Side-chain changes in a nanobody against a WXG100 family protein

The starting design is a 121-residue nanobody modeled against a largely helical WXG100 family type VII secretion target from Microbacteriaceae. Residues are numbered sequentially along each chain, without an antibody numbering scheme.

Target: MTGQLGMIPDEVDELATQLDGKAGDLDTVLTTLTTKLQSTTWVGADYNRFEEQWTGTIAQNLRNAAEQMRTAASAAREDAENQRIASS

Starting nanobody: QVQLVESGGGLVQPGGSLRLSCAASGITGTIIVMGWYRQAPGKQRELVARSIPEGRTAYADSVKGRFTISRDNDKSTVYLQMNSLKPEDTAVYYCNILHYQIGARYVEFSWGQGTQVTVSS

The binder's CDR3 lies along the target's helices, from Leu30 to Gln38 and across to Thr55, Arg63 and Arg70. Its CDR2 meets the target's Gln38, Ser39 and loop residue Thr41, while its framework rests against Val43, Tyr47, Asn48 and Glu51. All structures here are models, and the effects on binding are computed estimates that no experiment has tested. Each mutant is made from, and compared with, the best design so far, called the working design.

The first mutant is F109Y. The binder's Phe109, in CDR3, lies against the target's Thr34, Gln38 and Thr55. In this model, F109Y appears to leave the binder no better or worse at binding the target. Tyrosine keeps those contacts and adds a hydrogen bond to Gln38, which may only repay the cost of taking a polar group out of water. Phe109 stays.

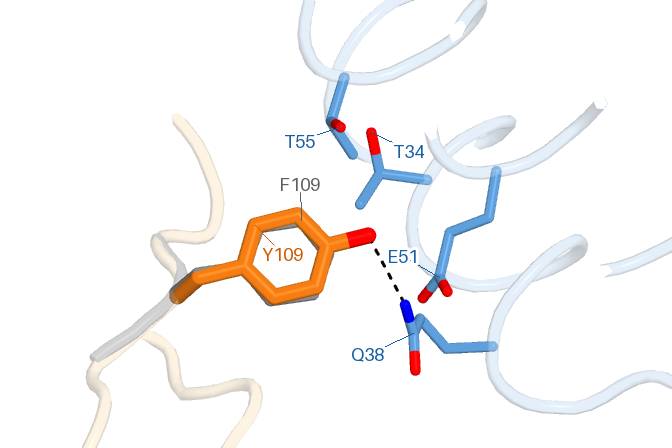
F109Y beside the target's Thr34, Gln38 and Thr55, with the old side chain gray, the new one orange and target residues blue. Only one of the repeated predictions is pictured each time, with dashes for its possible hydrogen bonds; only those that persist from model to model count as bonds in the text.

F109K replaces the same ring with a flexible, positively charged chain. The variant's engagement with the target is predicted to fade. The model cannot place it reliably, so its contacts are unknown, though a charge may be poorly suited to this patch of neutral residues. The change is dropped.

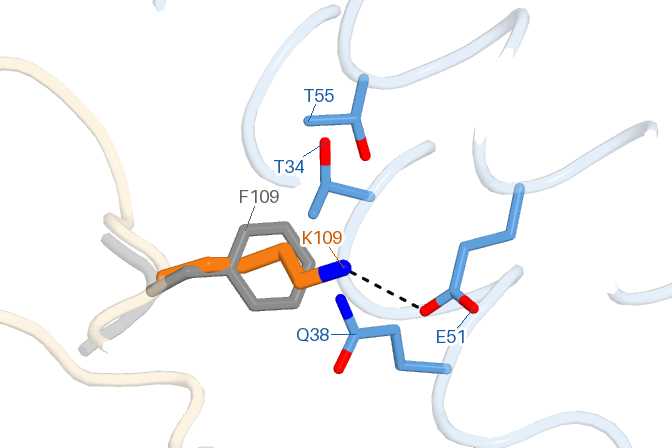
F109K with the target's Thr34, Gln38, Glu51 and Thr55.

A58V+Y59H alters neighboring CDR2 residues, both of which only graze the target's Val43. The expected effect on affinity is beneficial. Val58 now brushes Thr41 as well, His59 stays at the fringe, and the binder's Leu47 loses its contact with Val43. A larger side chain at 58 may fit the target's loop better, but neither change can be credited separately. Both enter the working design.

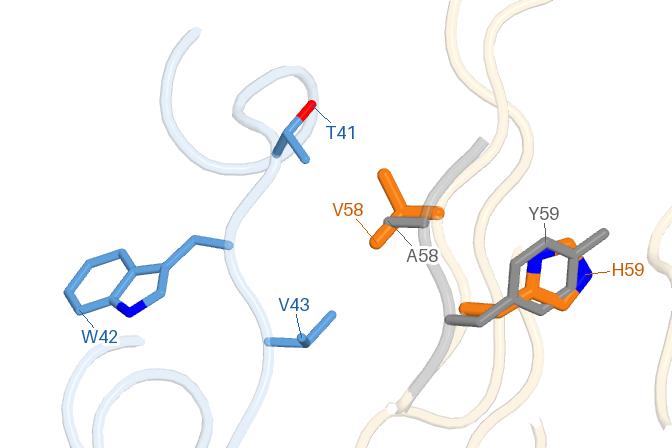
A58V+Y59H near the target's Thr41, Trp42 and Val43.

I52M changes a CDR2 residue that rests on the target's Ser39. Compared with the working design, the binder carrying I52M shows a predicted gain in affinity. Methionine still meets Ser39, and the binder's Val58 now settles against Val43. The flexible, unbranched side chain may let CDR2 sit more snugly on the target. Met52 is carried forward.

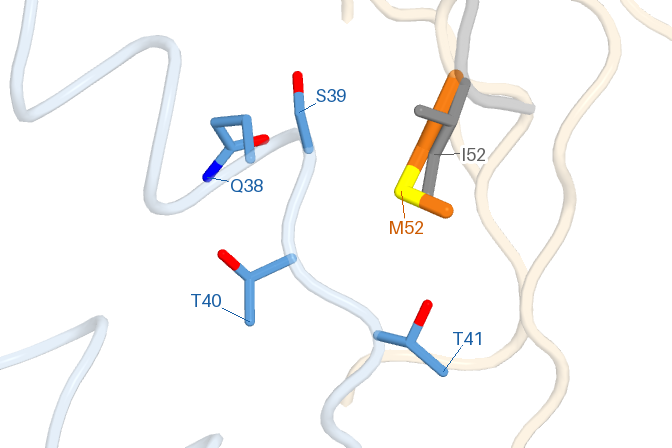
I52M with the target's residues Gln38 to Thr41.

R105S+V107P alters CDR3. In the working design, Arg105 forms a salt bridge with the target's Glu67 while lying against the like-charged Arg70. Val107 touches the target's Thr31 and Thr34, and its backbone hydrogen-bonds to Thr31. Together, the changes sharply decrease the binder's predicted affinity. Ser105 touches the target's Asp27 but makes no salt bridge, and Pro107, which has no backbone NH, keeps only its packing on Thr31. Either loss could matter, and the pair is discarded.

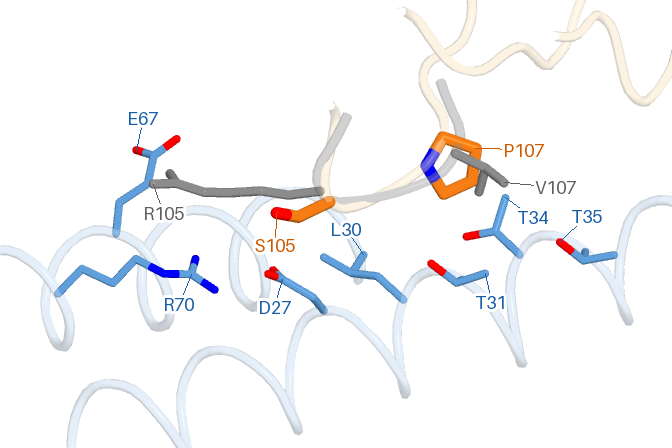
R105S+V107P with target residues including Thr31, Thr34, Glu67 and Arg70.

V107L lengthens the valine over the target's Thr31 and Thr34 by one carbon. The prediction amounts to a large setback. Leucine still touches Thr31 but loses Thr34 and the backbone hydrogen bond, and the binder's Tyr106 leaves the target's Asp27. A hydrogen bond from the binder's Arg56 to Thr41 does not compensate. Compact valine probably lets the backbone approach the helix more closely, and it is retained.

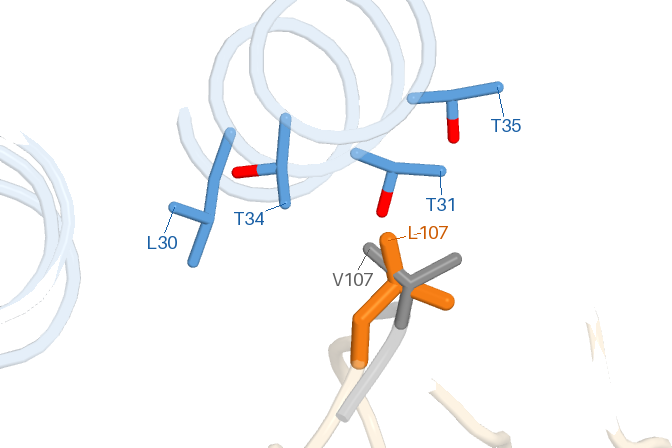
V107L with the target's Leu30, Thr31, Thr34 and Thr35.

Y106F removes the hydroxyl from a CDR3 tyrosine that lies against the target's Asp27, Leu30 and Arg63. In this model, the change appears to leave the binder worse at binding the target. The ring still meets Leu30 and Arg63 but no longer Asp27. The hydroxyl may suit the charged surroundings, although no hydrogen bond from it is seen. Tyr106 stays.

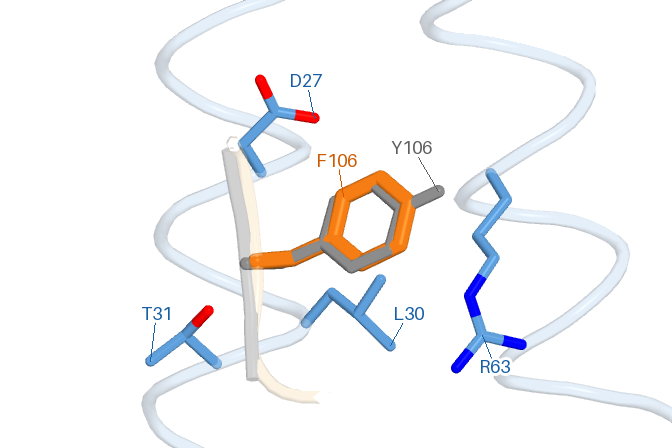
Y106F with the target's Asp27, Leu30, Thr31 and Arg63.

R50K+R105G replaces two binder arginines. Arg50, in CDR2, hydrogen-bonds to the target's Gln38 and Tyr47 and forms a salt bridge with Glu51, while Arg105 pairs with Glu67. This variant's engagement with the target likely fades steeply, according to the model. Lys50 hydrogen-bonds to Gln38 and Tyr47 but misses Glu51, and Gly105 only skims Asp27 and Thr31. Losing both salt bridges is a plausible cause, though their shares are unknown. Neither change is kept.

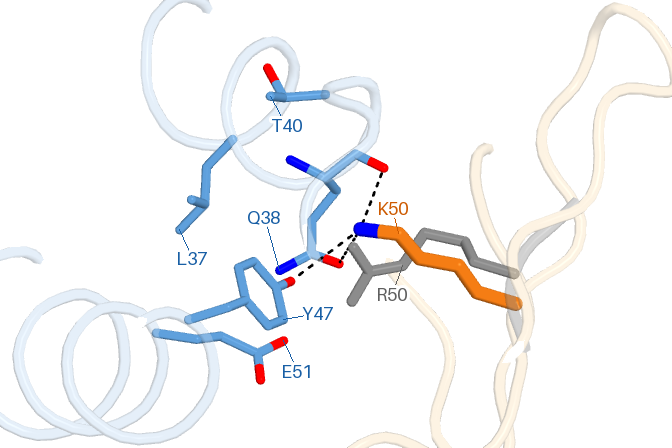
R50K with target residues including Gln38, Tyr47 and Glu51.

V107F puts an aromatic ring in place of the valine that meets the target's Thr31 and Thr34. The predicted effect on affinity is strongly detrimental. No dependable binding pose emerges, but the result agrees with the leucine mutant in suggesting little room for extra bulk. Val107 remains.

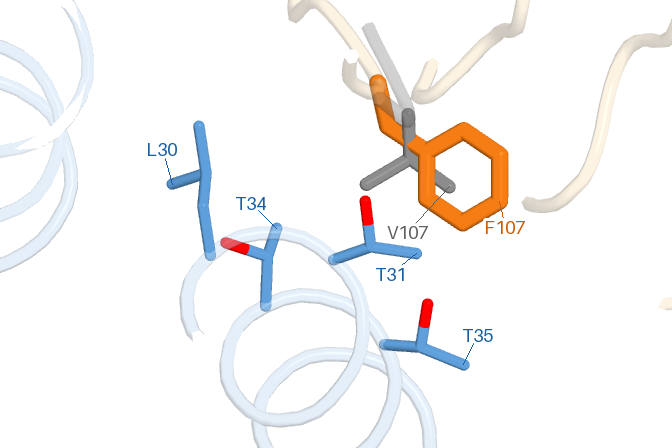
V107F with the target's Leu30, Thr31, Thr34 and Thr35.

H59G removes a CDR2 side chain that has only glancing contact with the target's Val43. Relative to the working design, the mutant shows a computed loss of affinity. Gly59 grazes Val43 too, so the contacts do not explain the result; glycine may simply loosen the binder's backbone. His59 is kept.

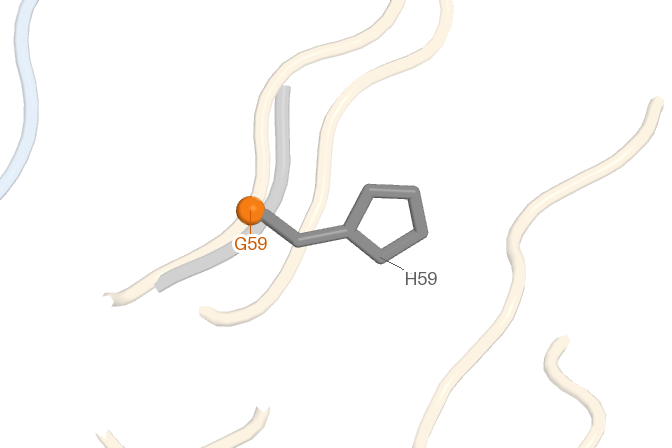
H59G, with no target residue close enough to be drawn.

L98S+Y106L changes CDR3 at Leu98, which sits on the target's Thr34 and Gln38, and at Tyr106, which covers Asp27, Leu30 and Arg63. The pair greatly decreases the binder's modeled affinity. The mutant has no trustworthy pose. Both replacements are smaller and could remove packing surface, but their effects cannot be separated. The working design is unchanged.

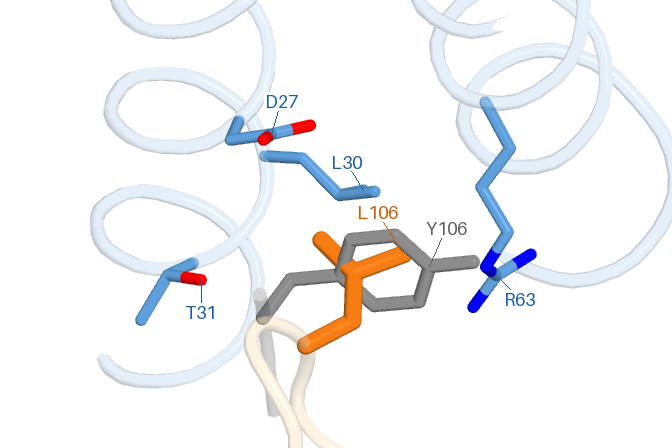
Y106L with the target's Asp27, Leu30, Thr31 and Arg63.

R50Y+Y106L combines the same replacement of Tyr106 with a change to the arginine that engages the target's Gln38, Tyr47 and Glu51. In summary, a large setback is predicted. Again the binder's placement is uncertain. Tyrosine cannot form a salt bridge with Glu51, and leucine lacks the ring at 106, so either could be responsible. Both are set aside.

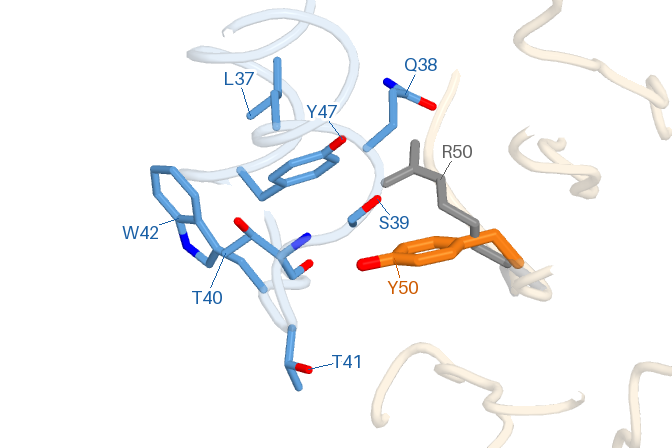
R50Y laid onto the earlier design's pose, with target residues including Gln38 and Tyr47.

I32Q makes a CDR1 residue polar at a position that just brushes the target's Thr35. In this model, I32Q appears to leave the binder worse at binding the target. Glutamine is equally peripheral, and the binder's Arg56 gains a hydrogen bond to Thr41, so the contacts offer no explanation. Isoleucine may help support the binder's own loops, and it stays.

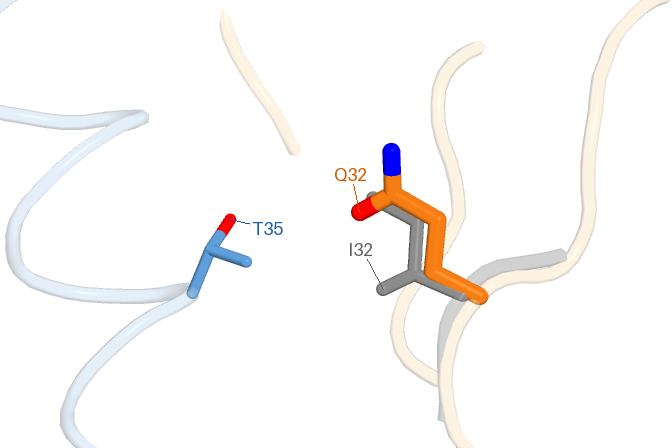
I32Q beside the target's Thr35.

M52L puts a branched side chain in place of the methionine on the target's Ser39. The variant's engagement with the target is expected to weaken. Leucine keeps Ser39, but the binder's Val33 loses its packing on Gln38, and Val58 its packing on Val43. Since isoleucine also fares worse than methionine, branching here may hinder the fit of nearby residues. Met52 is retained.

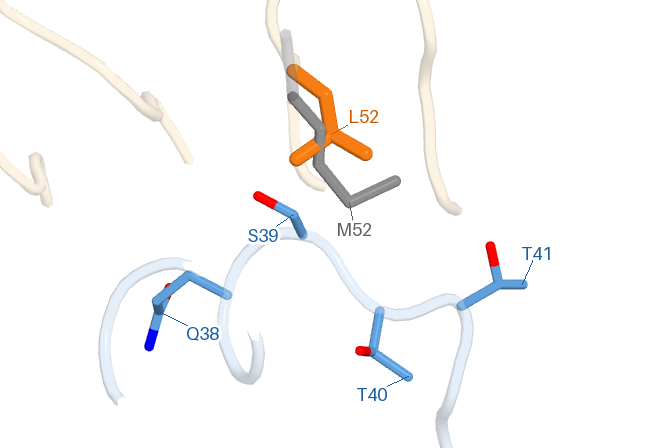
M52L with the target's residues Gln38 to Thr41.

F109N exchanges the ring on the target's Thr34, Gln38 and Thr55 for a small, neutral amide. The computed effect on affinity is beneficial. Asn109 gives up the ring's packing and hydrogen-bonds to Gln38. The binder's Leu98 gains contact with Thr35, while Arg50 loses its hydrogen bond to Gln38. Tyrosine also bonded to Gln38, without benefit, so the smaller size may matter too, perhaps by letting CDR3 settle. Asn109 joins the working design.

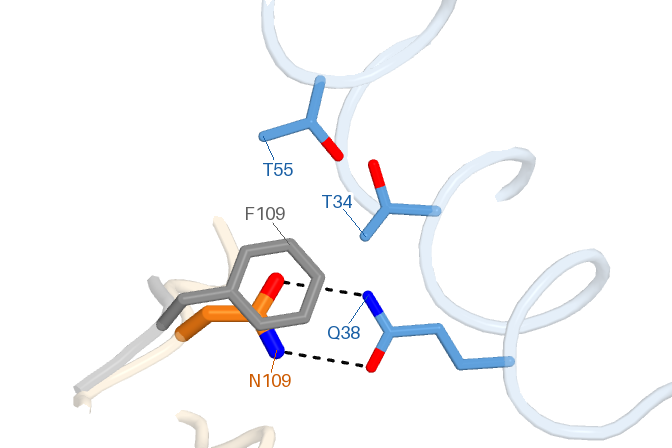
F109N with the target's Thr34, Gln38 and Thr55.

I32T+Y106F alters the isoleucine near the target's Thr35 and the tyrosine on Asp27, Leu30 and Arg63. Against the working design, this binder shows a predicted loss of affinity. Thr32 makes no lasting target contact, while Phe106 this time keeps all the tyrosine's partners. The contacts therefore explain little, although single changes at both positions were also unfavorable. Neither is adopted.

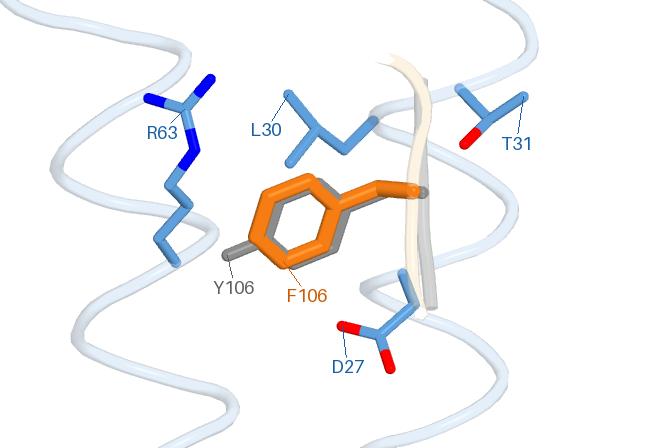
Y106F among the target's Asp27, Leu30, Thr31 and Arg63.

L98G+Y106I removes the side chain that now spans the target's Thr34, Thr35 and Gln38, and replaces the ring on Asp27, Leu30 and Arg63. The pair is predicted to decrease the binder's affinity greatly. Gly98 scarcely reaches Gln38, whereas Ile106 keeps the tyrosine's partners. New contacts elsewhere, including the binder's Tyr100 on Thr31, do not compensate. A gap at 98 is a plausible cause, but this mutant does not isolate it, and both changes are dropped.

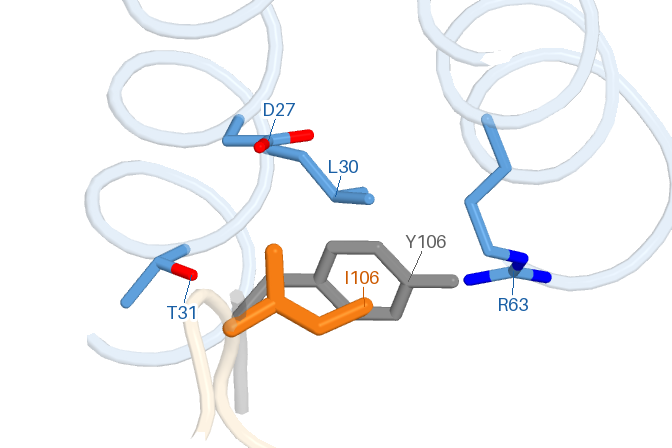
Y106I with the target's Asp27, Leu30, Thr31 and Arg63.

The best design overall carries I52M+A58V+Y59H+F109N. Its interface is modeled with confidence, and it is predicted to bind far better than the starting design.

Final nanobody: QVQLVESGGGLVQPGGSLRLSCAASGITGTIIVMGWYRQAPGKQRELVARSMPEGRTVHADSVKGRFTISRDNDKSTVYLQMNSLKPEDTAVYYCNILHYQIGARYVENSWGQGTQVTVSS

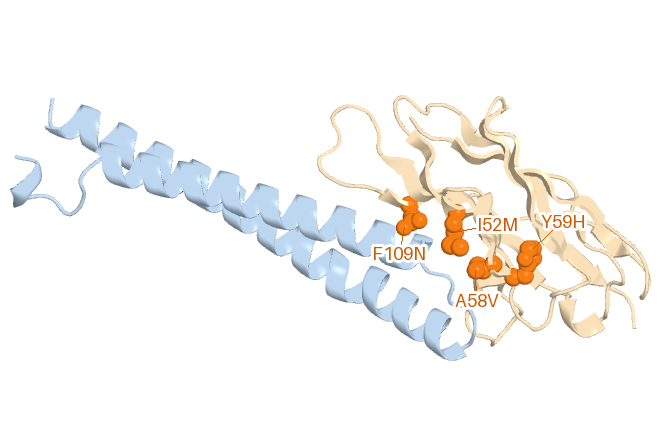
The whole final complex, with the target pale blue, the binder pale orange and side chains that differ from the start as orange spheres.

Along the target's helix from Asp27 to Gln38, the predictions favor closely fitted CDR3 side chains. These are tyrosine at binder position 106 against Asp27, Leu30 and Arg63, compact valine at 107 with its backbone bonded to Thr31, and small, neutral asparagine at 109 bonded to Gln38. Leu98 over Thr34, Thr35 and Gln38 also appears worth keeping, as do Arg50 and Arg105 opposite the target's Glu51 and Glu67, though these were changed only in pairs.

Near the target's Ser39 and the adjoining loop, the models prefer unbranched methionine at binder position 52 and the combination of Val58 and His59. The binder's Val33, Tyr37, Leu47 and Arg56 complete the interface but were never varied. The predictions argue against extra bulk at 107, lysine at 109, loss of the hydroxyl at 106, branching at 52, glycine at 59 and polar replacements for Ile32.